Mutational analysis of a nanobody designed against a bacterial ketosteroid isomerase-like protein

Target, a bacterial ketosteroid isomerase-like protein: MSLVHDAGAKSRAAAMARDKDAWLALFADDAVVEDPIGPSHFDPEGKGHRGKQAIAAFFDMAIAPSELEFVFERSYVCGNEEANVGHIVITAAGYRVIAEGVFTYRVNDDGKIVALRAYWELDKAAATATKV

Starting nanobody, numbered sequentially along the chain: QLQLVESGGGLVQAGGSMRLSCAASGSIFFDYIGWHRQAPGKQRELVAAIPYVNIYYDDSVKGRFTISRDNTKNTVYLQMNSLKVEDTAVYYCARGKYDRGIRKEYWGQGTQVTVSS

Computed backbone of the complex, before any changes:
């Protein structure tokens, strides 16, 4: 059983539960979250949410107001890194969208997440929006 | 090719209500949409914004104005209640859209709101 697989599973469980404290505890102090990678309304400069304070702000902006389901069809564990292929179902403000992509985690030797990087495209996901 | 079309402005008596609409081309679910206004002789100011599902209001309109969206019509609304003469302005819709990491900004033509005493 790999440390990165366990950390990724715990990250998704805490996010689905909207448990901010449990989610933040999974990250190293100098960790980065990029979700999605690159400039977006979640990260206008596209430099990533770096450190616990910025990662906490990302949780409040994107995770706390959303209902999340993770559907990963294929996973690859490579040392301290894991890549997951699939999609996230995002439900917020009475709408559901599908974010298809690649969702990656990297951990340190203590099993803390040092990088969470999500490869998905805002326009593609937005085009899937349906009213619930 | 029009990216944003505002509608719904006009003349209303103080204490009245009015709804502005901003229709956008393409899906707006993850877009920034903001309403700004500019009174004669004043700088354009942010009134309300809805980046993702988070909602922000200027203090001068809190409790009176409501921003909302309809993603099936790609339209953002500004419901304005308890209108005051000082709400008289040209109201502009602004859209921030990211396409593969490139931010594009769009502004509507503006719609006049006049509140008479």
């Amino acid at each position: 059983m790999s440390l990165v697989h366990d950390a990724g599973a715990k990250s998704r469980a805490a996010a689905m539960a909207r448990d901010k404290d449990a989610w933040l505890a999974l990250f190293a102090d100098d960790a980065v979250v990029e979700d999605p990678i690159g400039p977006s309304h979640f990260d206008p400069e596209g430099k990533g949410h770096r450190g616990k304070q910025a990662i906490a702000a990302f949780f409040d902006m994107a995770i706390a107001p959303s209902e999340l389901e993770f559907v990963f069809e294929r996973s690859y564990v490579c040392g301290n890194e894991e890549a997951n292929v699939g999609h996230i179902v995002i439900t917020a403000a009475g709408y559901r969208v599908i974010a298809e992509g690649v969702f990656t985690y990297r951990v340190n030797d203590d099993g803390k997440i040092v990088a969470l990087r999500a490869y998905w495209e805002l326009d593609k996901a937005a085009a899937t929006a349906t009213k619930v | 090719q029009l990216q944003l079309v505002e509608s719904g402005g006009g003349l209303v008596q103080a204490g009245g209500s009015m709804r502005l609409s901003c229709a956008a081309s393409g899906s707006i679910f993850f877009d920034y949409i903001g309403w700004h206004r500019q009174a004669p002789g004043k700088q354009r100011e942010l009134v309300a914004a809805i980046p993702y599902v988070n909602i922000y209001y200027d203090d001068s309109v809190k409790g009176r104005f409501t921003i909302s969206r309809d993603n099936t019509k790609n339209t953002v609304y500004l419901q304005m209640n308890s209108l005051k003469v000082e709400d008289t302005a040209v109201y502009y819709c602004a859209r921030g859209k990211y396409d593969r990491g490139i931010r594009k900004e769009y502004w509507g033509q503006g719609t006049q709101v006049t509140v008479s005493s």

All structures and changes in binding described here are computational predictions, and none has been confirmed by measurement.

Step 1. With V53→A in CDR2 and G96→P and Y98→D in CDR3, predicted binding suffers badly. In the starting design, V53 rests against target P65, A92 and A93, the G96 backbone hydrogen-bonds to target H41, and Y98 covers target P39, S40 and H41. The variant cannot be placed reliably, and no single mutation can be blamed. The starting design remains the current lead.

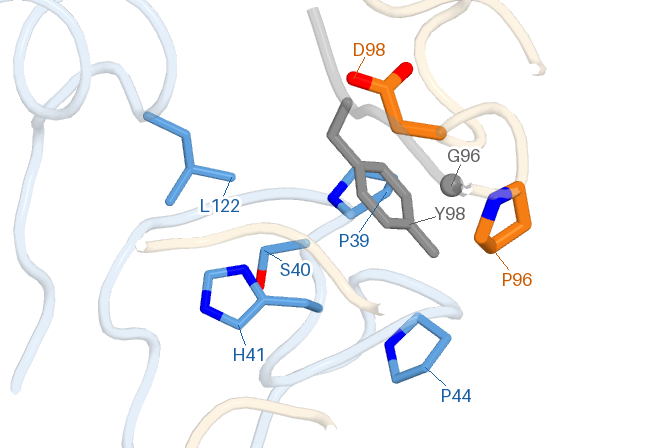
Y98→D and G96→P near target P39, S40 and H41, with old side chains in gray, new ones in orange and target residues in blue. Each close-up shows one of several predicted models, with close polar atoms joined by dashes; the text counts only contacts that most of the models share.

Step 2. With the current lead as the baseline, G101→I in CDR3 sharply lowers predicted affinity. G101 only grazes target P39, so its contacts do not explain why the variant lacks a dependable binding mode. The loop may need glycine's small size or backbone freedom.

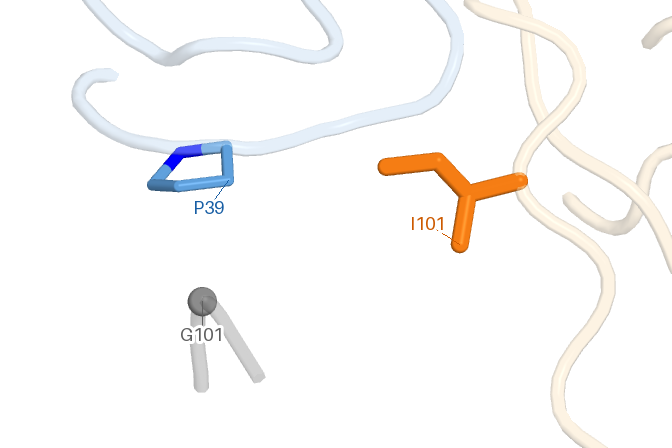
G101→I, overlaid on the earlier pose beside target P39.

Step 3. With N54→S introduced in CDR2, computed affinity holds about steady. Asparagine brushes target D60 and M61, and serine makes no lasting contact, so there is probably little to lose. The lead keeps N54.

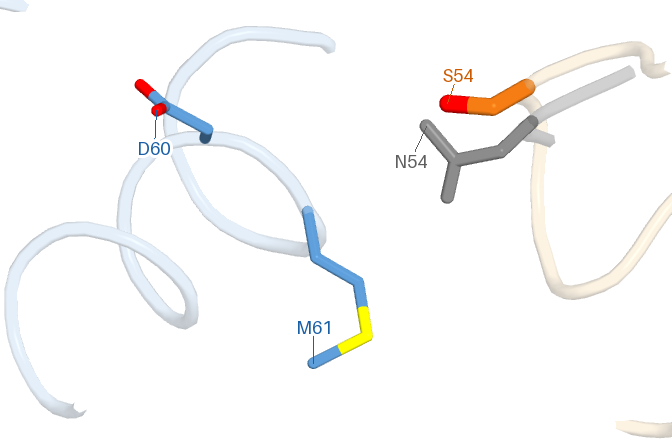
N54→S near target D60 and M61.

Step 4. In this model, K97→L in CDR3 appears to leave the binder no better or worse at binding. Leucine gives up a salt bridge to target D123 and gains nothing stable, suggesting that this ion pair contributes little. The mutation is not kept.

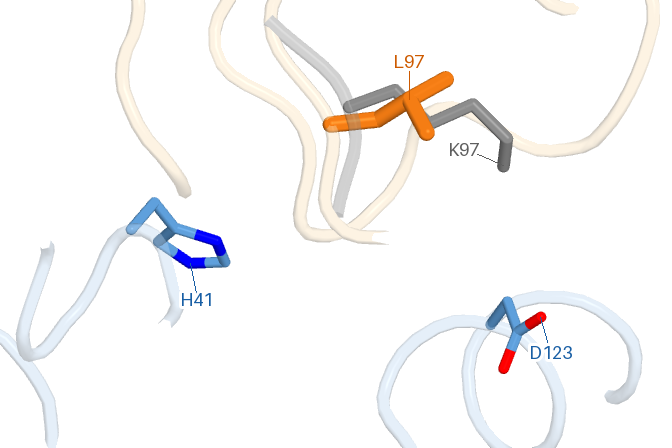
K97→L near target H41 and D123.

Step 5. For Y32→R in CDR1 together with N54→Q and Y98→L, modelled binding suffers greatly. Both tyrosines lie against target H41 in the lead, and Y32 adds a backbone hydrogen bond to it. The variant has no reliable placement, perhaps because this histidine loses two aromatic neighbours at once.

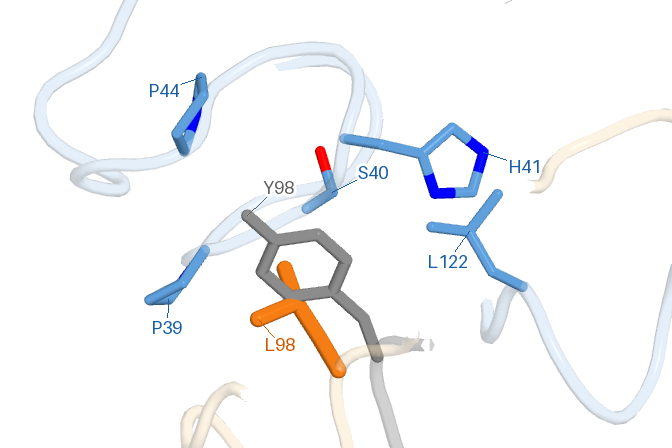
Y98→L near target P39, S40 and H41.

Step 6. Against the current lead, the CDR3 combination G96→T, K97→N and Y98→L greatly lowers predicted affinity. The original residues engage target P39, S40, H41 and D123, whereas the variant yields no convincing complex. Y98→L, shared with step 5, is a suspect, although neither step isolates it.

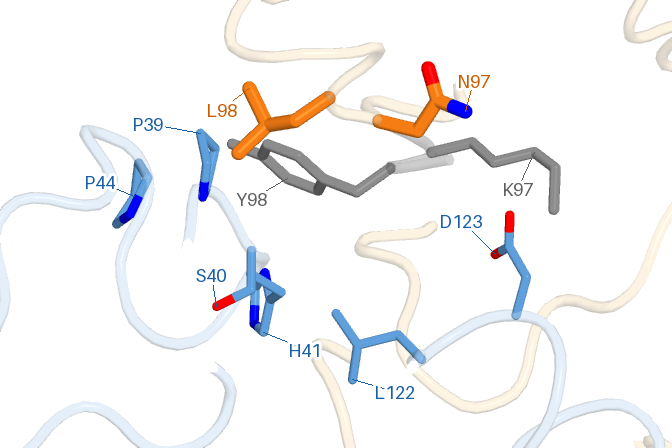
Y98→L and K97→N near target P39, S40, H41 and D123.

Step 7. With N54→R in CDR2 and G96→Y and R100→L in CDR3, expected affinity falls. Position 96 loses its backbone hydrogen bond to target H41, position 100 loses a faint contact with target E121, and R54 merely skims target D60. A tyrosine too bulky for position 96 is one possible cause.

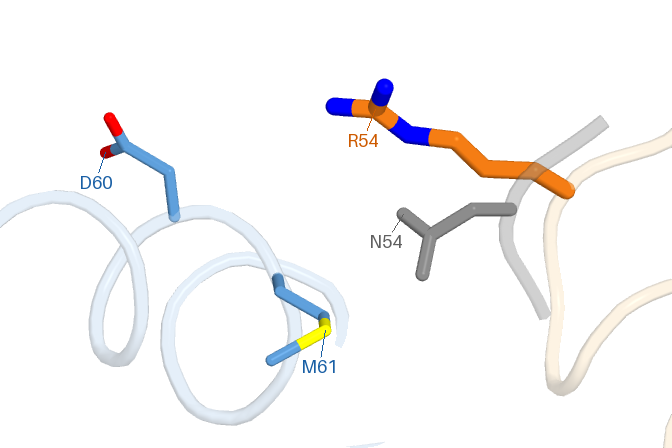
N54→R near target D60 and M61.

Step 8. In this model, Y98→L alone appears to leave the binder far worse at binding. No trustworthy arrangement remains once leucine replaces the ring lying over target P39, S40 and H41. This loop seems to need tyrosine's broad, flat surface more than simple hydrophobicity, which could also account for steps 5 and 6.

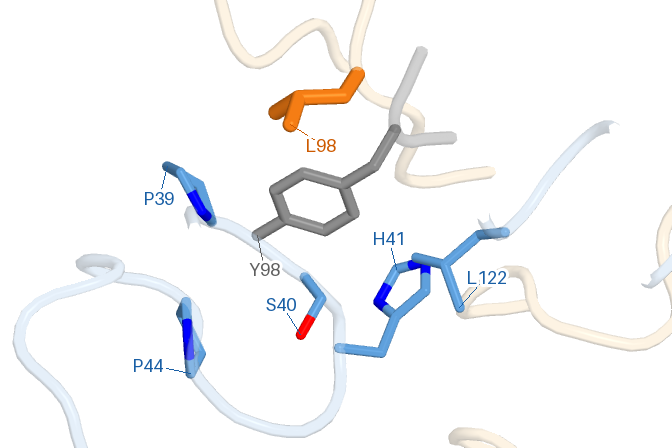
Y98→L, overlaid on the earlier pose beside target P39, S40 and H41.

Step 9. For F29→D in CDR1, predicted binding suffers severely. Phenylalanine sits against target Y95, V97 and A126, while the aspartate variant cannot be positioned with confidence. A small, charged side chain is probably a poor match for this largely nonpolar patch.

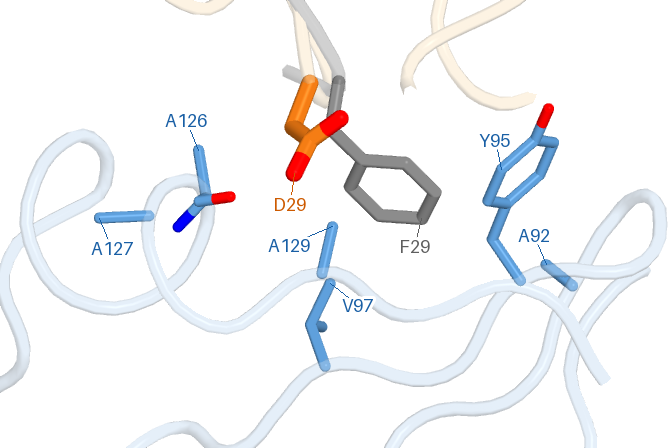
F29→D, overlaid on the earlier pose beside target Y95, V97 and A126.

Step 10. Relative to the current lead, still the starting design, P51→F in CDR2 raises predicted affinity. Proline has no persistent contact, whereas phenylalanine reaches target H41 and F42, and binder Y52 gains contact with target A92. Added packing against the two target rings is the likely benefit. This variant becomes the current lead.

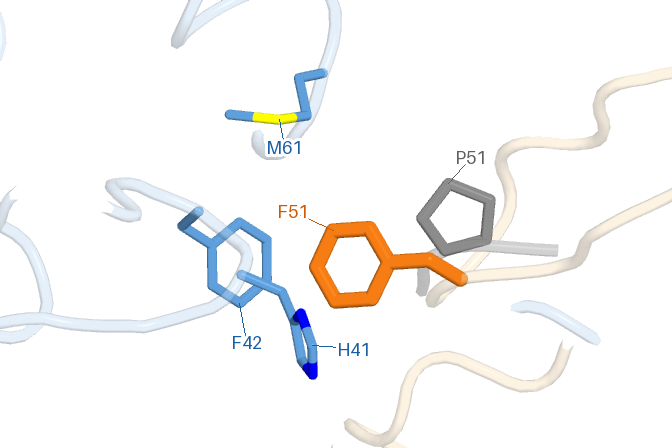
P51→F near target H41, F42 and M61.

Step 11. With S27→D introduced in CDR1, modelled affinity is essentially unchanged. Serine touches target A126 and hydrogen-bonds to its backbone. Aspartate loses that bond but touches both target A126 and A127, apparently an even trade. The lead keeps S27.

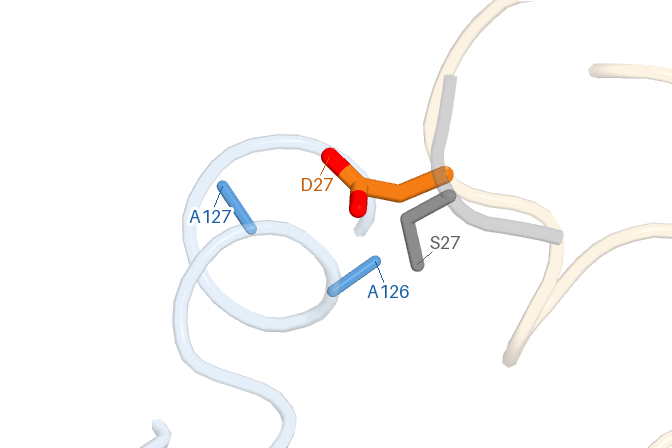
S27→D near target A126 and A127.

Step 12. In this model, F30→L in CDR1, F51→T in CDR2 and D99→E in CDR3 appear to leave the binder much worse at binding. In the lead, F30 nestles among target F42, V97, W120, L122, A125 and A126, F51 meets target H41 and F42, and D99 lies near the like-charged target D123. The variant, which has no dependable placement, removes two rings while retaining the negative charge.

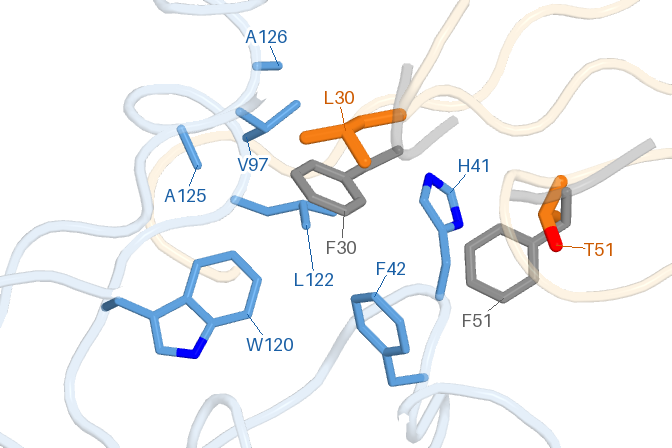
F30→L and F51→T near target H41, F42, V97 and W120.

Step 13. For F51→T alone, computed binding suffers heavily. Threonine does not hold the contacts with target H41 and F42, and its hydroxyl may be poorly suited there. Binder F30 gains a backbone hydrogen bond to target H41 and binder V53 reaches target M61, but neither compensates. Since the original proline also lacks contacts, lost packing does not fully explain so large a drop.

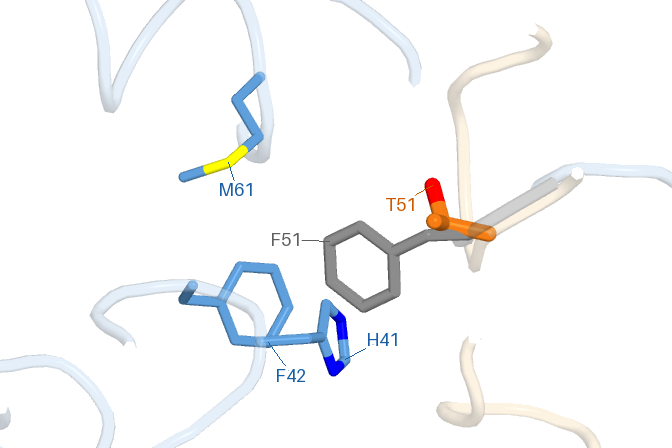
F51→T near target H41, F42 and M61.

Step 14. With the current lead as the baseline, combining F30→T, Y52→L and K97→S, one in each CDR, steeply lowers predicted affinity. The mutations remove the F30 ring from its hydrophobic pocket, the tyrosine that touches target F42 and A92 and hydrogen-bonds to target S66, and the lysine paired with target D123. No reliable complex emerges. Given step 4, the aromatic losses are the likelier causes.

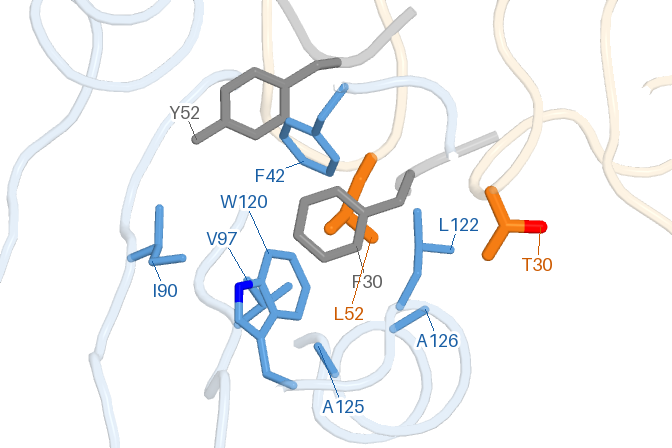
F30→T and Y52→L near target F42, I90, V97 and W120.

Step 15. With F51→V introduced, expected affinity stays about level. Valine keeps contact with target H41 but not target F42, and binder Y32 no longer packs against that histidine. Valine and threonine are similar in shape, so the contrast with step 13 suggests that nonpolar character matters more here than a ring. The lead keeps F51.

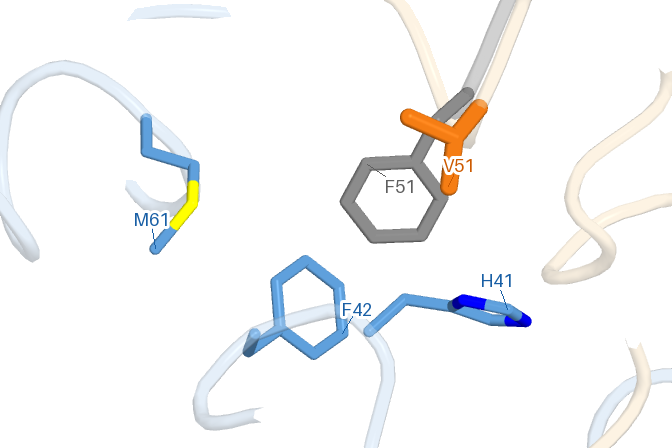
F51→V near target H41, F42 and M61.

Step 16. In this model, F30→H in CDR1 with G96→L and R103→T in CDR3 appears to leave the binder far worse at binding. H30 forms a backbone hydrogen bond to target H41 but retains only target V97 and A126 from its pocket. L96 loses the bond to target H41, and position 103 shifts its light touch from target H41 to P39. Binder S27, F29 and Y32 also lose contacts, and gains at target M61 and A93 do not compensate. A polar ring in a hydrophobic pocket is a plausible contributor.

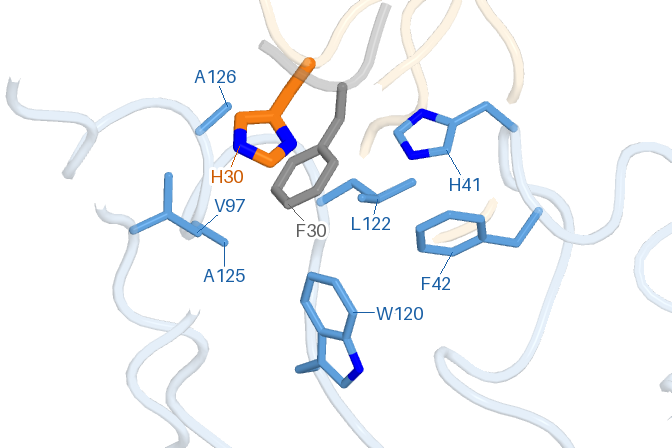
F30→H near target F42, V97, W120 and A126.

Step 17. For F29→W in CDR1 with G96→T and D99→S in CDR3, predicted binding improves. Where F29 in the current lead meets target Y95 and V97, the larger tryptophan also covers target A92, A93, A126 and A129. T96 keeps the backbone hydrogen bond to target H41 and adds packing against it. S99 replaces a likely repulsion from target D123 with a hydrogen bond, and binder R100 gains a salt bridge to target E121. The contributions cannot be separated, and all three mutations join F51 in the current lead.

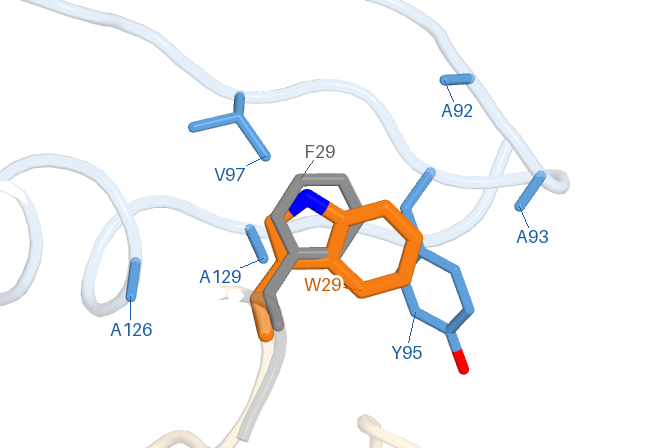
F29→W near target A92, A93, Y95, V97, A126 and A129.

Step 18. Against the current lead, V53→L in CDR2 lowers predicted affinity. Both side chains touch target P65, but binder W29 loses target A129 and binder Y52 loses target A92. In the binder framework, N71 loses its backbone hydrogen bond to target Y95, while T72 gains a hydrogen bond to that residue. The longer leucine may nudge the binder out of register, and it is not kept.

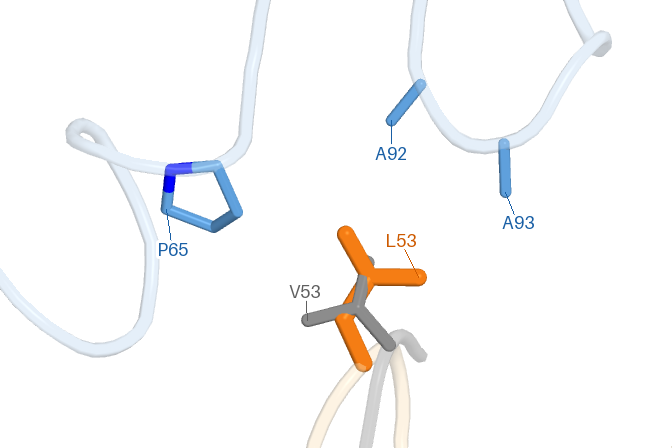
V53→L near target P65, A92 and A93.

The best design overall comes from step 17 and carries F29→W, P51→F, G96→T and D99→S. It is predicted to bind far better than the starting nanobody, with moderate confidence in the modelled interface.

Final sequence: QLQLVESGGGLVQAGGSMRLSCAASGSIWFDYIGWHRQAPGKQRELVAAIFYVNIYYDDSVKGRFTISRDNTKNTVYLQMNSLKVEDTAVYYCARTKYSRGIRKEYWGQGTQVTVSS

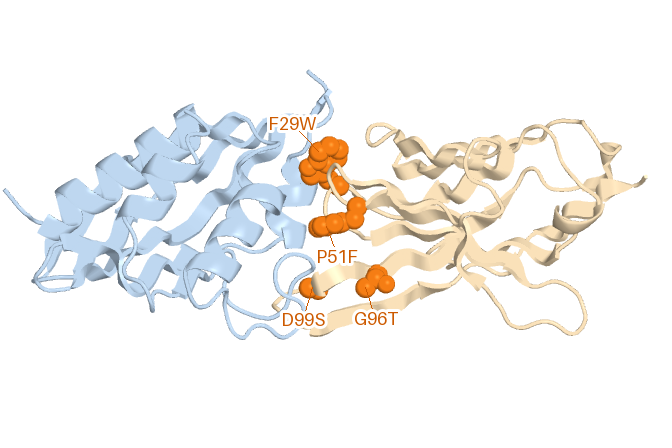
The final complex, with the target in pale blue, the binder in pale orange and side chains that differ from the start as orange spheres.

The predictions favor a binder that sets aromatic side chains against three parts of the target. Binder F30 fills the pocket around target F42, V97 and W120, binder W29 covers the patch around target Y95, and binder Y98 lies along target P39 to H41. Single mutations support the importance of positions 29 and 98, whereas the evidence for F30, and for tryptophan over phenylalanine at 29, comes from combinations.

Around target H41, the predictions favor phenylalanine or valine at binder position 51, backbone hydrogen bonds from binder positions 32 and 96, and a compact residue such as threonine at 96. A neutral hydrogen-bonding residue at binder position 99 appears to suit target D123, and binder Y52 supplies a hydrogen bond to target S66. Binder positions 27, 54 and 97 tolerate the single mutations tried. The changes to avoid in the binder are aspartate at 29, threonine at 51, loss of the ring at 98, added bulk at 53 or 101 and, less certainly, replacement of F30 or a large side chain at 96.